# Sequence edits in a minibinder against a Chlamydia cyclic nucleotide-binding domain-containing protein

The target is a cyclic nucleotide-binding domain-containing protein from Chlamydia.

Target sequence: MRSALHLQHLRHFHNHGSILFENLLTIKDCFLLETKLQNFIAKASKTIDTVRWRENIFRSMPEIYTVVRKRRLDFFAAELVHRPKLSLVRDLWVFPGEEILEGEEDCMLFLLLSGDRAGSGIFFTGPYPSDLYELEKGTTGLLLAFSSVGIPVI

Starting binder sequence: DSDSSSSDDGNVWSVSEGYSSSSSSSASALQSPSTQRKFVRSVLKILKDDGATEEELEEELEDLYQYLSGWKGGLSYKEIKKVFKEFLKQ

Here is the predicted structure of the unmutated complex.
């Protein structure tokens, strides 16, 4: 199926501001991302404050870009918020139990990279859904933010 | 090395003790055309190793262009396509 999301997914997202998908990533994707993130952080931690060294890793780690594109995560985000196209503009590696802060981007995606639910993802707008917070507590995750890139001004 | 062929052993961007590329914030990593070309090659290699056909790789070039166009001095589509054609010859 060349799928757009089904109507029931769009309706759920509209009604709740969030939606959980299981098996959004494969276990292989999760292992690749977590391994690369661990290596990146092991090298980065010495001179940068805690948040900044974990932010916008995708600009140095093409694996984040390729997983987003291969799994059509940007395409799903765009459909959920009724935009023709969104692009990944920010990421943050989130440690287990850290608070997921609201961003100004058009759609957020929190990917679960470890634990029993590895490969699941929560798309959301606005605050991270409090009823899904327990999923975040048990796992290392990668927060992705999607926005319309600037439209050329003529 | 900003040209068509890049060597990881090149003295400008080789792994050296004077340049700590792996530990910097990612915010500035894609500011140069040379770094952007390397990013494009890395994406193509990752996708090809994951089983992408030549047609699927070519289809990705437009999205790479749009992604990189958010950076000051981003590569043109023509420049990205040149990197792609060179990639296919390897």

All structures are predicted, and the binding outcomes are computed from their interfaces rather than measured.

(1) The first mutant carries Ser23→Leu and Ile46→Arg. Binder Ser23, in a loop, grazes target Ile48, while Ile46, in helix 2, lies against target Pro62, Glu63 and Thr66. Predicted affinity is lower, so the starting design remains the parent sequence. The mutant cannot be placed reliably on the target. Arginine may fit poorly where isoleucine packed, although either edit could be responsible.

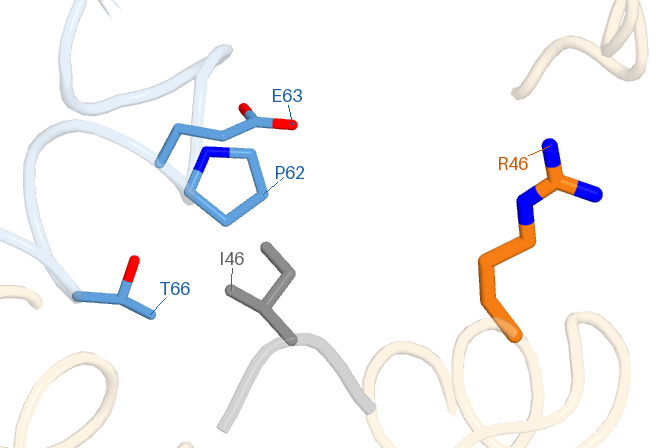
Ile46→Arg overlaid on the earlier pose near target Pro62, Glu63 and Thr66, with the old side chain gray, the new one orange and target residues blue. Throughout, dashed lines are the polar contacts of just the one model drawn; the description keeps to bonds found in a majority of the models.

(2) Gly70→Pro alters a helix 3 residue with no stable target contact. The mutant ranks about level with the parent sequence and is not kept. The pose shifts, but proline also forms no lasting contact.

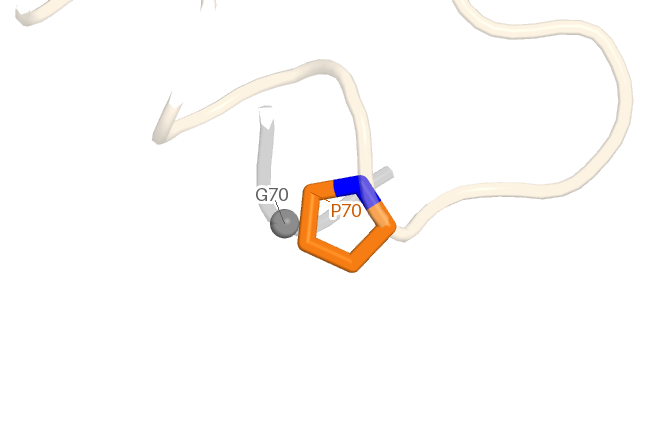
Gly70→Pro, with no target residue near enough to draw.

(3) Leu30→Tyr changes a loop residue resting on target Arg59, and Asp63→Phe a helix 3 residue salt-bridged to target Arg69 and Lys85. This mutant is a better predicted binder and becomes the parent sequence. It adopts a different pose, in which binder Tyr30 has no steady contact and Phe63 lies against target Arg69. An aromatic ring may suit the long arginine side chain, but the two edits are not separated.

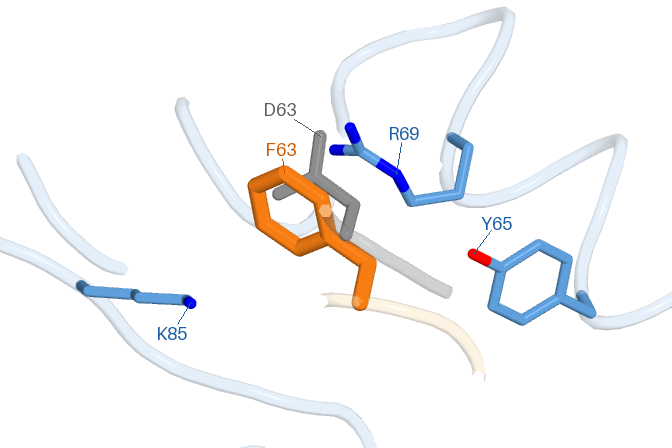
Asp63→Phe with target Tyr65, Arg69 and Lys85.

(4) Leu64→Met replaces a helix 3 residue that packs against target Tyr65 and hydrogen-bonds to it through the backbone. Predicted affinity is much higher, and the edit is carried forward. Methionine keeps both interactions in a shifted pose, so the contacts alone do not explain the gain. Its flexible, unbranched chain may fit the tyrosine ring more closely.

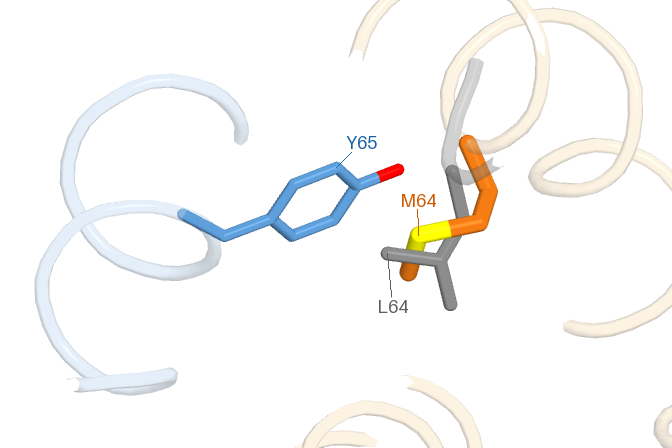
Leu64→Met beside target Tyr65.

(5) This mutant combines Asp1→Arg, Val12→Ile, Ala29→Glu and Trp71→Phe. Binder Asp1 and Val12 lack stable contacts, Ala29 in helix 1 makes a backbone hydrogen bond to target Arg59, and loop residue Trp71 rests on target Phe58 and Arg59. The mutant ranks far lower. Binder Glu29 loses the hydrogen bond, Phe71 retains only target Arg59, and Ile12 brushes target Val51. Binder Phe39 also leaves target Arg59, suggesting that a looser hold on this arginine contributes.

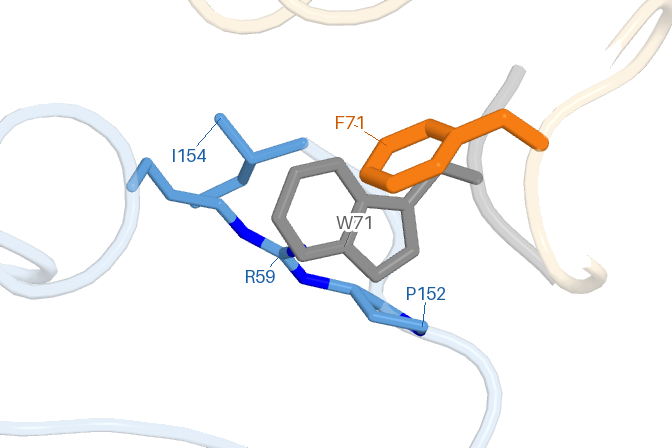
Trp71→Phe near target Arg59, Pro152 and Ile154, with the old binder overlaid on the new pose.

(6) Ile46→Gln and Tyr67→Thr accompany Ser16→Leu and Gly73→Asn, two edits at loop positions without steady contacts. Binder Ile46 touches target Pro62, Glu63 and Thr66, and Tyr67, in helix 3, touches target Phe58, Tyr65 and Leu88. The mutant is expected to be a stronger binder, and all four edits enter the parent sequence. Gln46 hydrogen-bonds to target Glu63 and Thr66, while Thr67 keeps only target Tyr65, which binder Phe39 now also contacts. Matching an amide to two polar side chains plausibly helps, though no edit is isolated.

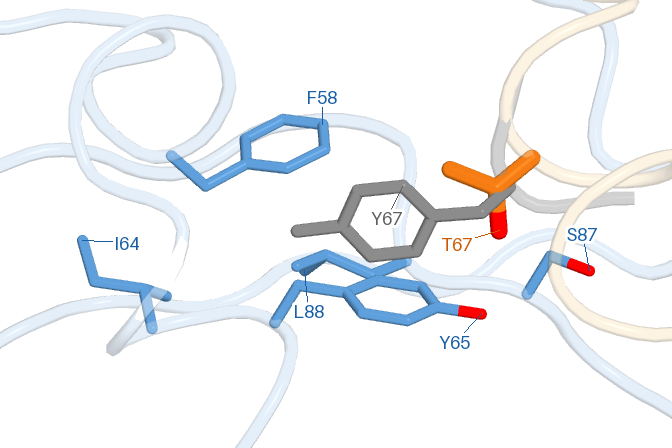
Tyr67→Thr with target Phe58, Tyr65 and Leu88.

(7) The edits are Asp8→Glu, Phe39→Tyr, Gly70→Thr and Trp71→Phe. Binder Phe39, in helix 2, contacts target Arg59, Pro62 and Tyr65. Trp71 rests on target Arg59, Gly70 grazes it, and Asp8 grazes target Arg52. The result is a much poorer predicted binder. Tyr39 gains a hydrogen bond to the backbone of target Phe58, and Phe71 also reaches that residue, but binder Gln46 loses both hydrogen bonds. That loss, or the missing tryptophan, may outweigh the gains.

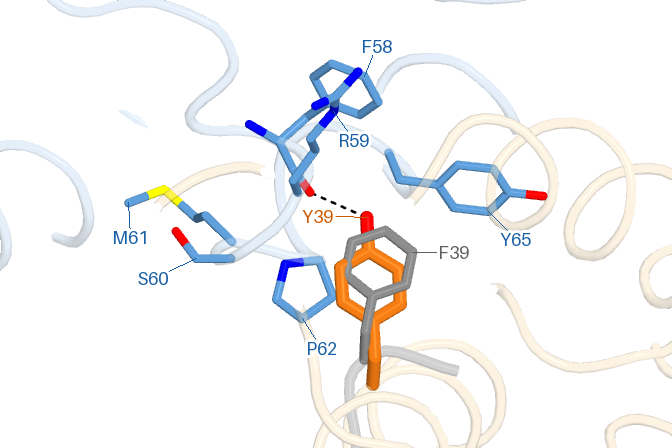
Phe39→Tyr with target Phe58, Arg59, Pro62 and Tyr65.

(8) Asn11→Ser, Phe39→Met, Phe63→Tyr and Gln66→Phe are made together. Binder Asn11 has no stable contact, Phe39 touches target Arg59, Pro62 and Tyr65, and Phe63 touches target Arg69 and Lys85. Gln66, in helix 3, lies along target Lys85 and hydrogen-bonds to target Ser87. Predicted affinity is far lower, and no dependable pose emerges. Changing three interface residues at once probably disrupts the fit of both helices.

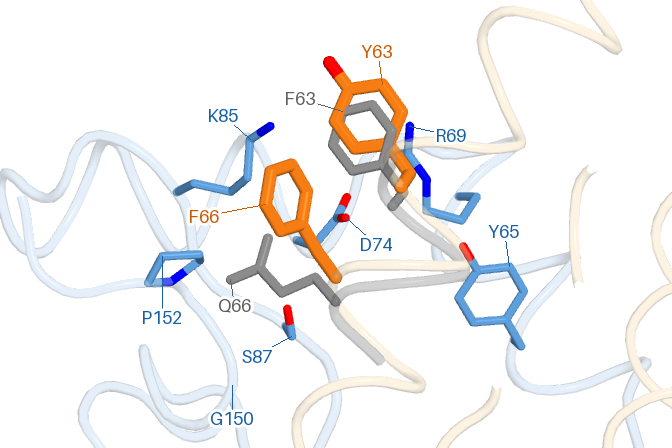
Gln66→Phe and Phe63→Tyr near target Tyr65, Arg69, Lys85 and Ser87.

(9) Leu68→Gly affects a helix 3 residue that does not steadily touch the target. The mutant is expected to be a much weaker binder. Gly68 brushes target Pro152, while target Tyr65 loses its hydrogen bond with binder Met64 and its packing with binder Thr67. Glycine may destabilize the helix that presents these residues.

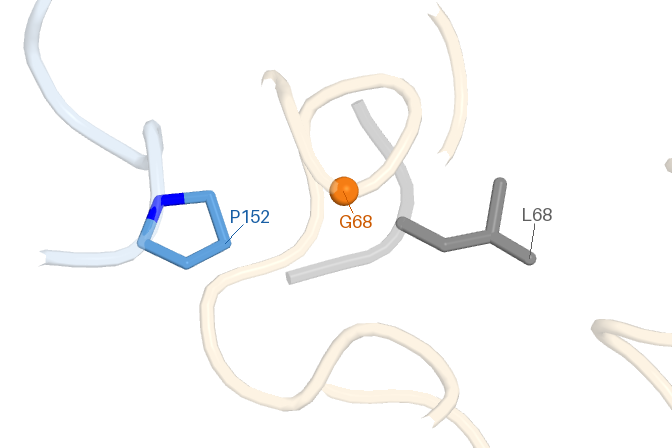
Leu68→Gly near target Pro152.

(10) Gln46→Glu comes with Asp3→Asn, Asn11→Asp and Ser26→Asp. Of the old residues, only Gln46 engages the target, hydrogen-bonding to its Glu63 and Thr66. This mutant ranks much lower. Binder Glu46 forms a salt bridge with target Lys70 but makes neither hydrogen bond. A carboxylate lacks the amide's donor group and may be repelled by target Glu63, although the other edits could contribute.

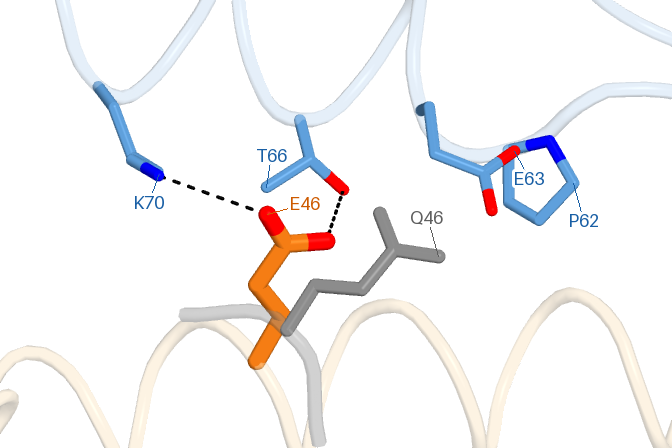
Gln46→Glu with target Pro62, Glu63, Thr66 and Lys70.

(11) Asp50→Glu lengthens a helix 2 residue that packs against target Lys70 and forms a salt bridge with it. Predicted affinity is essentially unchanged, and the parent sequence stands. Glutamate preserves both interactions, suggesting that either acid serves.

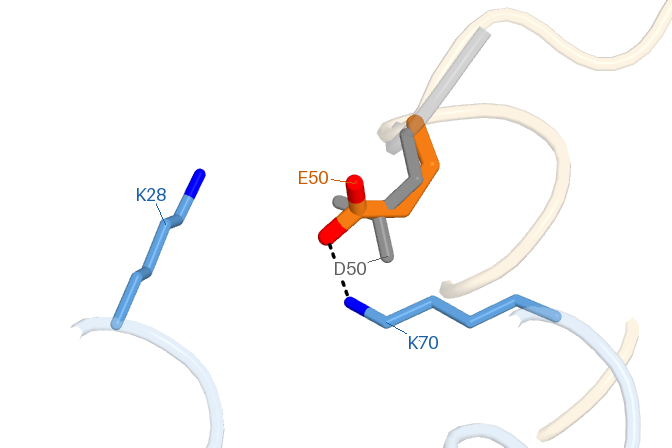
Asp50→Glu with target Lys28 and Lys70.

(12) Val12→Phe, in a loop, and Arg37→Lys, in helix 2, replace residues without lasting target contacts. The mutant is a comparable predicted binder and is not retained. Neither new residue engages the target, which probably explains the result.

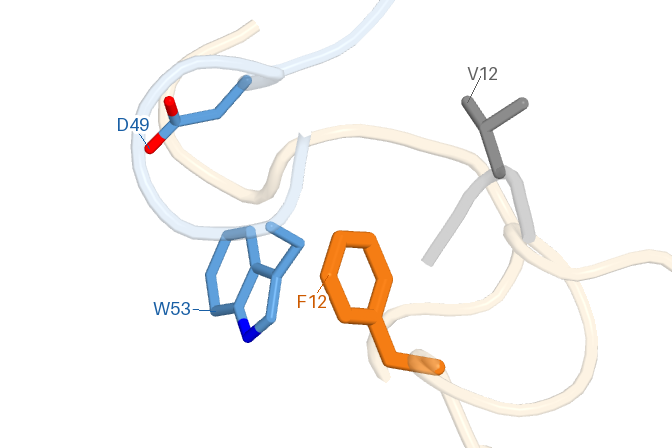
Val12→Phe near target Asp49 and Trp53, with the old binder overlaid on the new pose.

(13) Gly70→Pro is paired with Trp71→Phe. Binder Gly70 grazes target Arg59, and Trp71 lies against it. Predicted affinity is much lower. Pro70 has no stable contact, and Phe71 touches target Phe58 and Arg59. Since proline is tolerated in mutant 2, albeit in an earlier parent sequence, the tryptophan edit is the likelier cause.

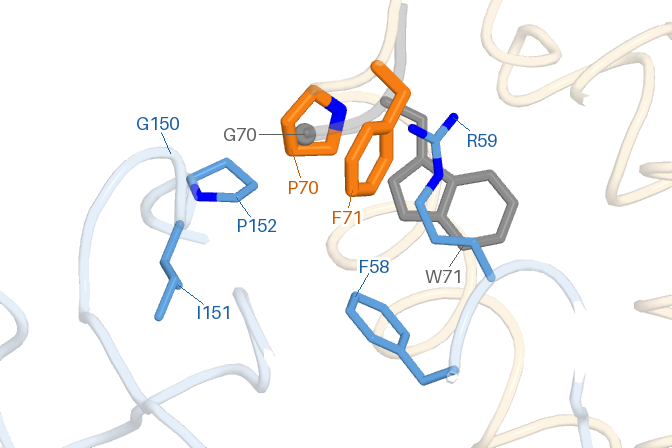
Trp71→Phe and Gly70→Pro near target Phe58, Arg59 and Pro152.

(14) Val12→Phe and Glu17→Ala change two loop residues with no steady partner on the target. The ranking hardly moves, and the parent sequence is kept. The replacements find no partner either, so these positions appear peripheral.

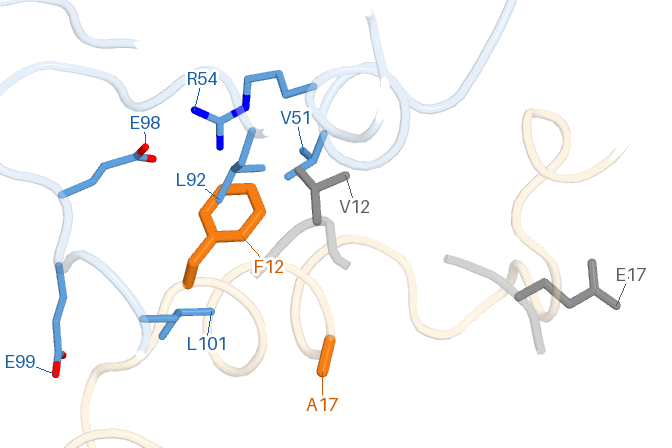
Val12→Phe and Glu17→Ala near target Val51, Arg54, Glu98 and Glu99, with the old binder overlaid on the new pose.

(15) Trp71→Phe is made alone, at the loop position resting on target Arg59. The mutant is a far poorer predicted binder. Phe71 still touches that arginine, so a lost contact is not the explanation. The larger indole may provide better packing or a stronger cation–π interaction. This edit could also account for much of the decline in mutants 5, 7 and 13.

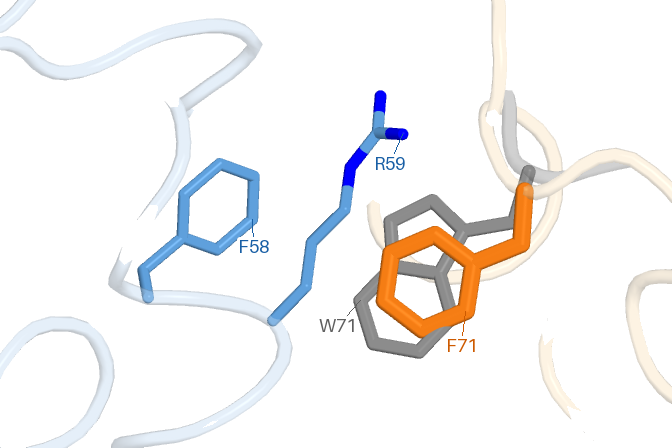
Trp71→Phe with target Phe58 and Arg59.

(16) Gly70→Asp adds a side chain where the binder only skims target Arg59. Predicted affinity stays about the same, and the edit is not adopted. Asp70 contacts target Val149 without evident benefit, consistent with a tolerant position.

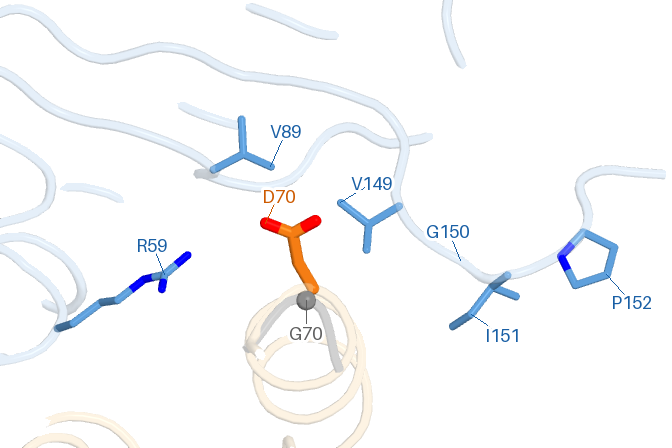
Gly70→Asp near target Arg59, Val149 and Gly150.

(17) This mutant carries Ser6→Phe, Leu47→Met, Glu62→Lys and Ser69→Asp. Binder Ser6 has no stable contact, and Leu47, in helix 2, rests on target Thr66. In helix 3, Glu62 forms a salt bridge with target Lys85, and Ser69 grazes target Gly150. The mutant ranks far below the parent sequence. Phe6 reaches target Met61, but the other three new residues hold no steady contact. Charge reversal beside target Lys85 and lost packing at target Thr66 are both plausible causes.

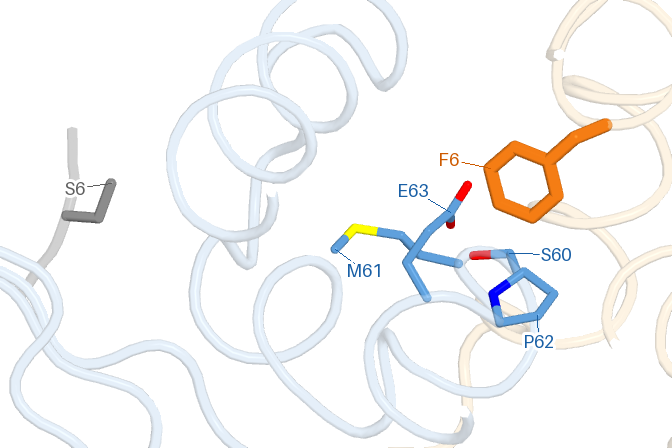
Ser6→Phe near target Ser60, Met61, Pro62 and Glu63, with the old binder overlaid on the new pose.

(18) The edits are Asp1→Tyr, Asp8→Asn, Ser42→Asp and Met64→Lys. Binder Asp1 lacks a steady contact, Asp8 grazes target Arg52, Ser42 in helix 2 touches target Pro62, and Met64 engages target Tyr65. The mutant is expected to be a far weaker binder, and its placement is uncertain. New charges at the packed positions 42 and 64 are likely costly, though neither is tested alone.

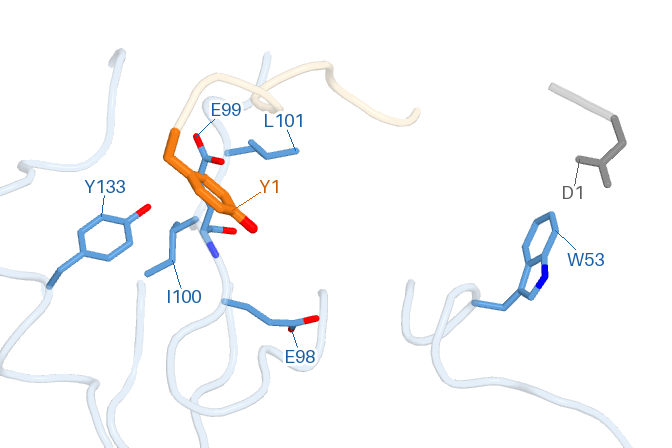
Asp1→Tyr overlaid on the earlier pose near target Trp53, Glu98, Glu99 and Tyr133.

The best design overall is mutant 6, a far better predicted binder than the starting design. It carries Leu30→Tyr and Asp63→Phe from mutant 3, Leu64→Met from mutant 4, and its own Ser16→Leu, Ile46→Gln, Tyr67→Thr and Gly73→Asn.

Final binder sequence: DSDSSSSDDGNVWSVLEGYSSSSSSSASAYQSPSTQRKFVRSVLKQLKDDGATEEELEEELEFMYQTLSGWKNGLSYKEIKKVFKEFLKQ

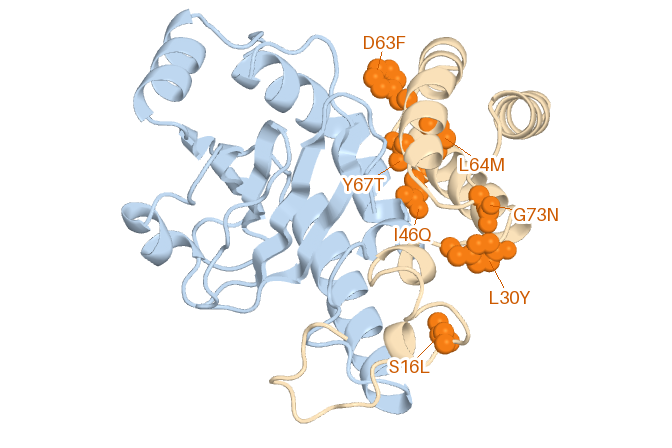
The final complex, with the target pale blue, the binder pale orange and side chains that differ from the start as orange spheres.

The predictions favor a binder whose helices 2 and 3 cover the target's helical surface from Arg59 to Lys70 and reach its Lys85 and Ser87. Single edits give the clearest support to methionine at binder position 64 against target Tyr65, tryptophan at 71 against target Arg59, and leucine over glycine at 68, probably for helix support. Either acidic residue at 50 pairs with target Lys70.

With less certainty, the predictions favor phenylalanine at 39 against target Arg59, Pro62 and Tyr65, and at 63 against target Arg69 and Lys85. They also favor a neutral amide at 46 for target Glu63 and Thr66, leucine at 47 for target Thr66, an acid at 62 for target Lys85, and glutamine at 66 for target Ser87. They argue against phenylalanine at 71 and glycine at 68 and, from combined edits only, against a charge at 46, aspartate at 42, and lysine at 62 or 64.